Interviewer: The target is a nucleotidyltransferase domain-containing protein from Methanomicrobiales.

Target sequence: MGKPVLTELFKTEERIRILRYVAGQRQVTTTAVAGATETSKPLVSRYLRLLVKGGFCTQRGRAYTWNENARSLAVKRLLNIDLLAAAVPLPEWSRGIGIYGSYAEGTNTADSDLDLWVLVDEYTPDLEIPAARVEKDASAAAGTEANLLILTPERLSDLRETDQPFYTSLIRSSVTLEGASIDNA

Starting minibinder: MDEELLKEFAKFIYEFRKVASKEGGWEYQLGNSLRKAFFQDPKERLEKLGEKKKIIEEFLKERDPELYERFLRLLEKEVEYLKKEIEKQ

A model of the two together, with the target as the first chain:
């Protein structure tokens, strides 16, 4: 037991901004975090030590590395879903929208793309244009390159037969943000 | 910019995905990369499409040479459009 980490972890908007940044980076310093979040160095330093004490980060010298233990993965998943659910509404032309891959698993780093899927009844060339808008908006919200996979029930069935490793990874990691799910196929 | 050219490019991506779906999901993701060019400024769009030309050639030239030629013609149309925009005073 030992730690009131959850209360302190999410205590203020400033701490949440620091947490999102730190959890999204492989490694940070106090100076880098303060600059990126526009917060004071003393506040950042205090919070980074809290993260180390709670097991979310490991410190070596001036560097803080985000750990990949069970709680750290869960916190990053929560932060990702919270951000994207608000920023990526269900398109009216679709049945469902969600994420997969590293953002869905909480393993994303600064180098990771944001992988999203959208479920539609039928894929037509006309969908590429509005899909690009969703992709652009998601990219802006997450601060990284977004990739939107357009899925139909037929495409899911095809993937299962033609690329089983990708299909398995997609279904296993999928998190539905809004609307119909893809994992009941 | 040019609505007809954008629609032609969207049709190219649609057909590209049909070919790529036979090869698995990662080739499908290449189609997503091409889509990213849609709302770039004309100079940036041409640059992005040019960056992908080698990969598209490696994938399509043997698999669907007609579709590859269509991509090349789309690039030529983009170059022509950009030249017209630059020639305006």
């Amino acid at each position: 037991m030992g730690k009131p980490v959850l209360t302190e972890l999410f205590k203020t908007e400033e701490r949440i901004r620091i947490l999102r940044y730190v959890a999204g980076q492989r490694q940070v310093t106090t100076t880098a975090v303060a600059g990126a979040t526009e917060t004071s160095k003393p506040l950042v330093s205090r919070y980074l030590r809290l993260l180390v004490k709670g097991g979310f980060c490991t410190q070596r010298g001036r560097a803080y590395t985000w750990n990949e233990n069970a709680r750290s993965l869960a916190v990053k998943r929560l932060l990702n879903i919270d951000l994207l659910a608000a920023a990526v509404p269900l398109p009216e032309w679709s049945r469902g929208i969600g994420i997969y891959g590293s953002y869905a698993e909480g393993t994303n780093t600064a180098d990771s793309d944001l992988d999203l899927w959208v479920l539609v009844d039928e894929y037509t060339p006309d969908l590429e244009i509005p899909a690009a808008r969703v992709e652009k908006d998601a990219s802006a919200a997450a601060g990284t390159e977004a990739n939107l996979l357009i899925l139909t029930p037929e495409r899911l069935s095809d993937l299962r037969e033609t690329d089983q490793p990708f299909y398995t990874s997609l279904i296993r990691s999928s998190v539905t943000l809004e609307g119909a799910s893809i994992d009941n196929a | 910019m040019d609505e007809e050219l954008l629609k032609e490019f969207a049709k190219f991506i649609y057909e590209f995905r049909k070919v790529a779906s036979k090869e698995g999901g990662w080739e499908y993701q290449l189609g997503n990369s091409l889509r990213k060019a849609f709302f770039q400024d004309p100079k940036e769009r041409l640059e992005k499409l040019g960056e992908k030309k080698k990969i598209i050639e490696e994938f399509l030239k043997e698999r669907d040479p007609e579709l590859y030629e269509r991509f090349l013609r789309l690039l030529e149309k983009e170059v022509e459009y950009l030249k017209k925009e630059i020639e305006k005073q």

Designer: Every structure and binding effect here is inferred by computation, not observed.

Interviewer: Should the binder do worse with valine in place of Lys52 and methionine in place of Leu72?

Designer: No, it is predicted to bind better, and this becomes the working design. Neither position, on the third and fourth helices, steadily touches the target before or after, so the contacts don't explain the gain.

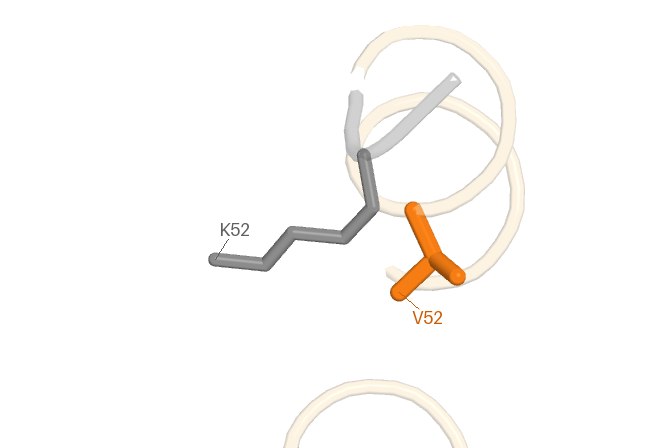
Valine in place of Lys52, with no target residue near enough to draw; close-ups show old side chains gray, new ones orange and target residues blue. Dashes in these pictures mark polar contacts in a single prediction; the description keeps to bonds found in a majority of the models.

Interviewer: Is it a stronger binder with arginine in place of Lys11 and aspartate in place of Asn32?

Designer: No, far weaker in the prediction. Lys11, on the first helix, grazes the target's Pro125, and Asn32, on the second, grazes its Glu135 and Leu148. The variant has no reliable placement. Aspartate may be repelled by Glu135, but this step can't separate the changes.

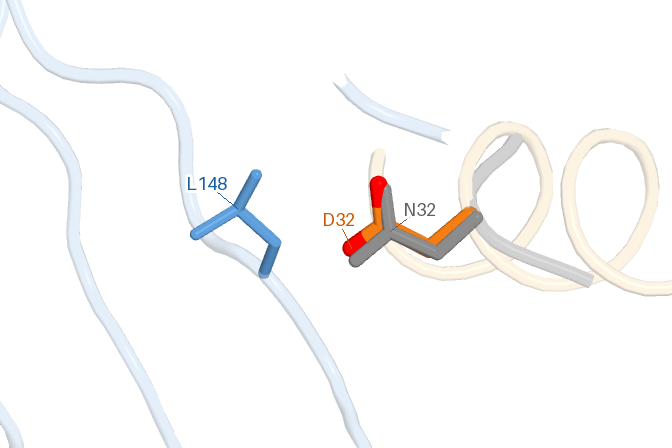
Aspartate in place of Asn32, with the target's Leu148.

Interviewer: Is arginine in place of Lys11 alone a gain, a loss or neutral?

Designer: Neutral, as modelled, so Lys11 stays. Arginine keeps the charge and rests more fully against the target's Pro125, to no evident benefit. That points toward aspartate as the trouble in the previous step.

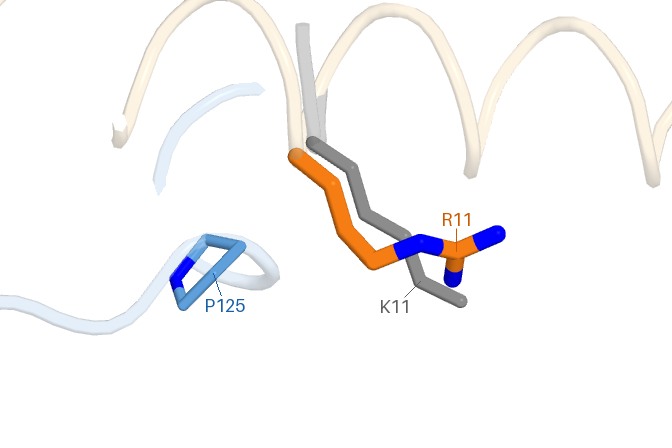
Arginine in place of Lys11, with the target's Pro125.

Interviewer: What would you anticipate from glutamate in place of both Arg35 and Phe39?

Designer: A steep predicted decline. On the second helix, Arg35 forms salt bridges with the target's Glu128 and Glu135 and a hydrogen bond to its Leu148 backbone. Phe39 lies against the target's Ile129, Ala132 and Arg133. With added acids facing an already acidic helix, and the ring gone, no dependable pose emerges.

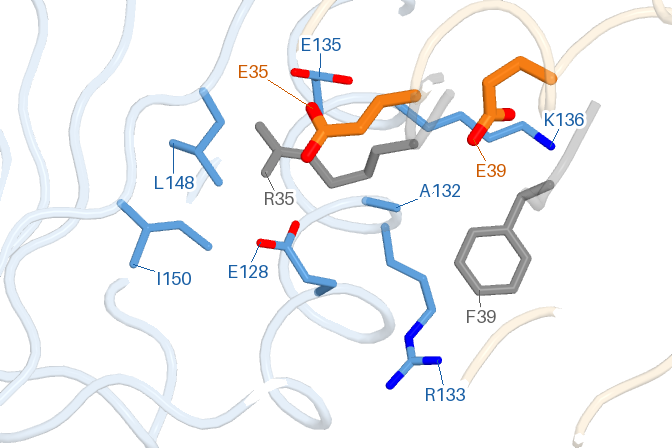
Glutamate in place of Arg35 and Phe39, with target residues including Glu128, Ala132 and Glu135.

Interviewer: Would lysine in place of Arg35 and leucine in place of Phe39 make it better?

Designer: Probably not; it looks far worse, again without a trustworthy pose. Positive charge and hydrophobicity are preserved, so shape may matter at one or both positions.

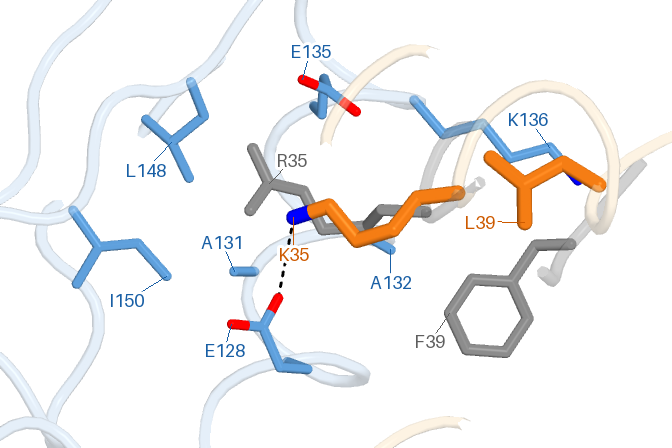
Lysine in place of Arg35 and leucine in place of Phe39, with target residues including Glu128, Ala132 and Glu135.

Interviewer: Should aspartate in place of Phe39, by itself, weaken binding?

Designer: Yes, a large loss is predicted. Aspartate touches the target's Lys136 but gives up Ile129, Ala132 and Arg133. A short, charged side chain presumably can't cover that patch as the ring does.

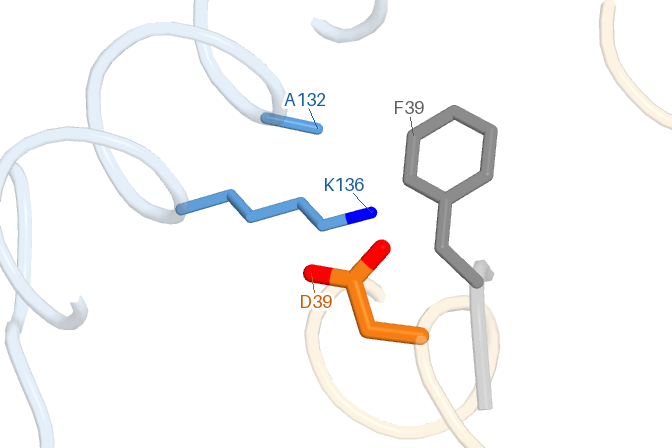
Aspartate in place of Phe39, with the target's Ala132 and Lys136 and the old binder laid onto the new pose.

Interviewer: Is it stronger with leucine in place of Ile13 and methionine in place of Ala37?

Designer: Yes, stronger by prediction, and both join the working design. Leucine sits against the target's Glu128 as isoleucine did, and position 37 makes no lasting contact either way. Elsewhere, the binder's Gln29 gains a hydrogen bond to the target's Tyr100 and contact with Leu149, though its Glu27 nears the like-charged Asp163. A subtle reseating may help, but neither change can take the credit alone.

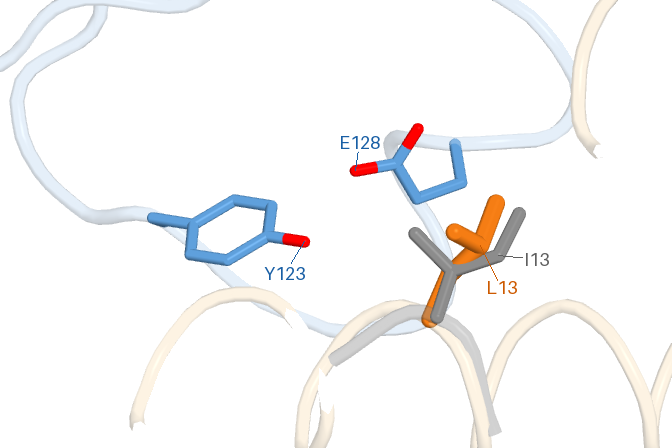
Leucine in place of Ile13, with the target's Tyr123 and Glu128.

Interviewer: Gain, loss or neutral for leucine in place of both Tyr14 and Phe39?

Designer: A large computed loss. Tyr14 spans the target's Tyr123, Thr124 and Pro125, while leucine reaches only Tyr123. Leu39 merely brushes the target's Ala132, and the binder shifts. Both sites may need a broad ring.

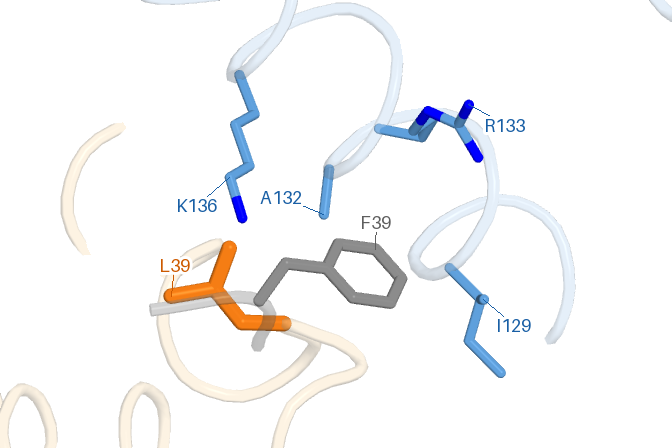
Leucine in place of Phe39, with the target's Ile129, Ala132, Arg133 and Lys136.

Interviewer: What do you expect from isoleucine in place of Gln29 and glutamate in place of Phe39?

Designer: A sharp decline in predicted binding. Isoleucine can't make glutamine's hydrogen bond to the target's Tyr100, and loses Leu149 too. Glu39 leaves the target's Ala132 and Arg133 and hardly reaches Lys136. A new salt bridge from the binder's Glu27 to the target's Arg155 apparently can't compensate.

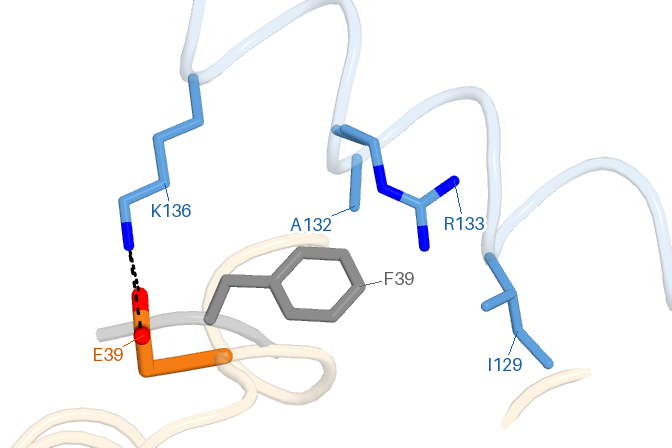
Glutamate in place of Phe39, with the target's Ile129, Ala132, Arg133 and Lys136.

Interviewer: Would glutamine in place of Leu6 and methionine in place of Leu13 improve it?

Designer: Probably not; it looks much worse. These first-helix positions still touch the target's Ile129 and Glu128, respectively, but the binder's Ala10 loses Ile129 and its Gln29 loses Tyr100. Polar glutamine may suit Ile129 poorly, though methionine could also contribute.

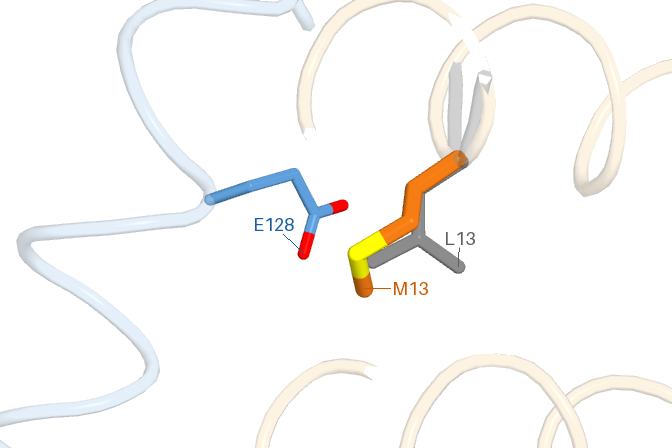
Methionine in place of Leu13, with the target's Glu128.

Interviewer: Should it bind worse with glutamine in place of Leu13 and glutamate in place of Arg17?

Designer: Yes, far worse in the model. Arg17 lies against the target's Tyr123 and forms a salt bridge with Glu128. Glutamate pairs with the target's Arg155 instead, while Gln13 scarcely touches Glu128. The binder shifts, and its Tyr14 loses Thr124 and Pro125. Reversing the charge may pull the first helix out of position.

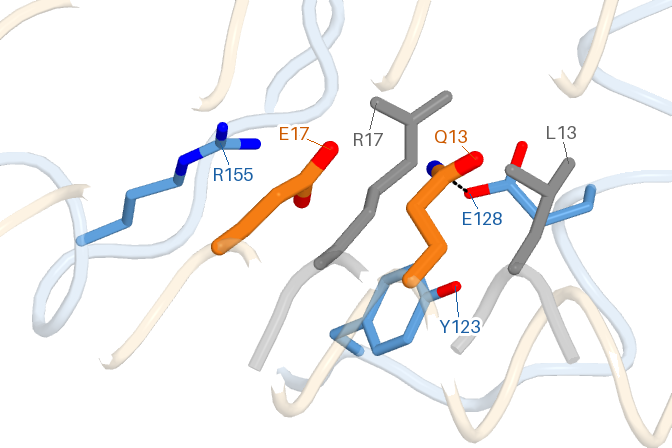
Glutamate in place of Arg17 and glutamine in place of Leu13, with the target's Tyr123, Glu128 and Arg155.

Interviewer: Is it stronger with just isoleucine in place of Arg17?

Designer: No, it is predicted to be much weaker. Isoleucine keeps contact with the target's Tyr123 but can't pair with Glu128, and the binder's Gln29 loses its contacts as well. That suggests the salt bridge is an anchor.

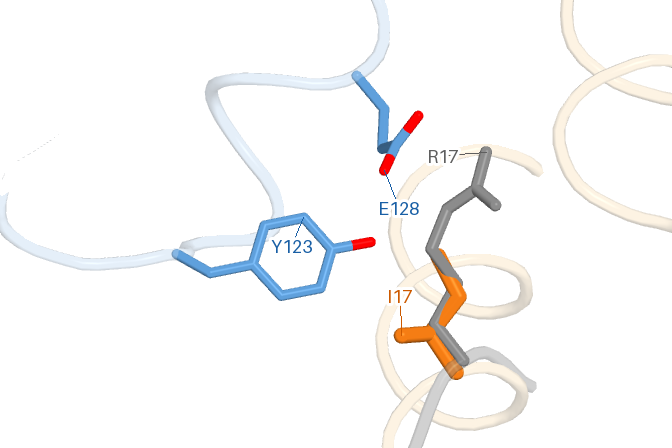
Isoleucine in place of Arg17, with the target's Tyr123 and Glu128.

Interviewer: How would you label glutamate in place of Ala10 with lysine in place of Arg17?

Designer: A large predicted loss, with no credible pose. Ala10 sits against the target's Ile129, where a bigger, charged residue may not fit. Lysine keeps the charge but may not reproduce arginine's hold on Glu128. Either could be responsible.

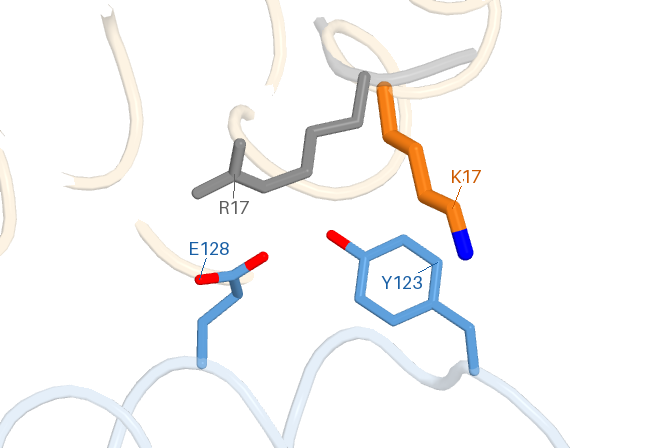
Lysine in place of Arg17, with the target's Tyr123 and Glu128 and the variant laid onto the earlier pose.

Interviewer: What would you anticipate from histidine in place of Leu6 and aspartate in place of Asn32?

Designer: A severe predicted decline, and no reliable placement. Leu6 offers the target's Ile129 a hydrophobic partner, while Asn32 skims its Glu135, Asn147 and Leu148. Aspartate is again suspect, but histidine may share the blame.

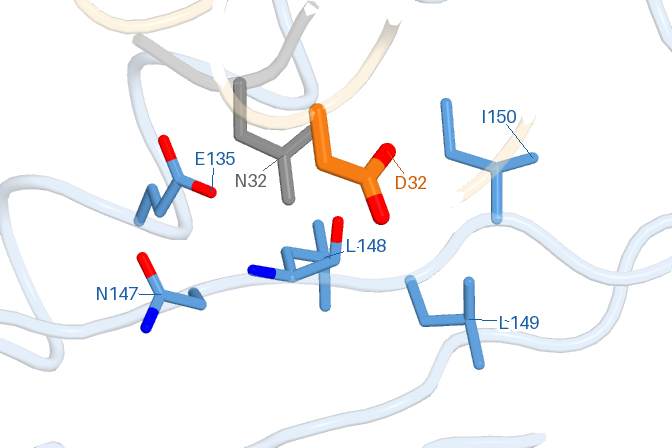
Aspartate in place of Asn32, with target residues including Glu135, Asn147 and Leu148.

Interviewer: Would alanine in place of Arg35 make the binder better?

Designer: Probably, yes, and it is kept. Alanine gives up the salt bridges to the target's Glu128 and Glu135 and the bond to Leu148, only grazing Ala132 and Glu135. However, the binder's Tyr28 gains a hydrogen bond to the target's Ile150 backbone, Asn32 gains one to Asn147, and Lys18 meets Tyr123, while some other contacts lapse. Removing bulk may let the helix settle better. The earlier losses involving Arg35 may therefore owe much to replacing Phe39.

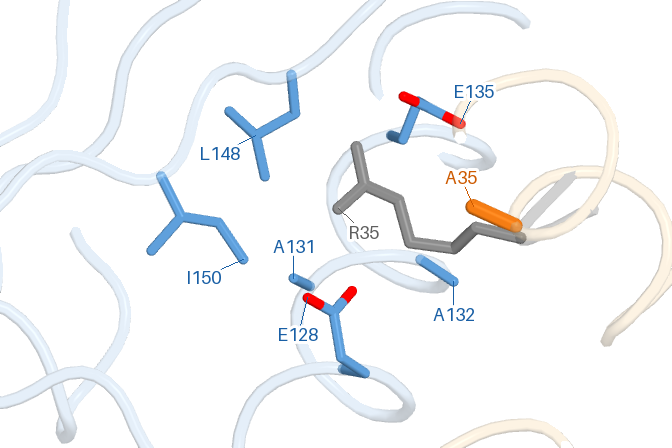
Alanine in place of Arg35, with target residues including Glu128, Ala132, Glu135 and Leu148.

Interviewer: Which design is best overall?

Designer: This last one, carrying Leu13, Ala35, Met37, Val52 and Met72. It is predicted to bind far better than the start, with a confidently modelled interface.

Final sequence: MDEELLKEFAKFLYEFRKVASKEGGWEYQLGNSLAKMFFQDPKERLEKLGEVKKIIEEFLKERDPELYERFMRLLEKEVEYLKKEIEKQ

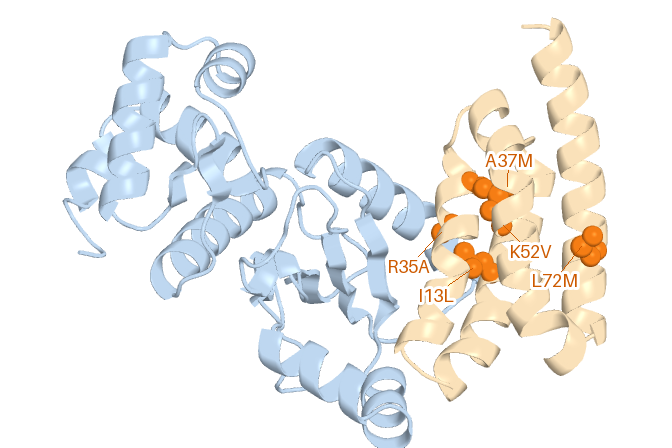
The final complex, with the target pale blue, the binder pale orange and side chains that differ from the start as orange spheres.

Interviewer: What does this target want from a binder?

Designer: The predictions favor phenylalanine at binder position 39, over the target's Ala132 and Arg133, and arginine at 17, paired with Glu128. They favor alanine over arginine at 35, despite the lost salt bridges.

With less certainty, since these changed only in pairs, they favor nonpolar Leu6 and Ala10 against the target's Ile129, Leu13 beside Glu128, aromatic Tyr14 across Tyr123 to Pro125, and neutral hydrogen bonders at 29 and 32, facing Tyr100 and Asn147. The binder's Tyr28, Lys36 and Phe38 also carry the interface but are never varied.

The predictions argue against removing the ring at 39 or the arginine at 17, and probably against acids at 10 and 32.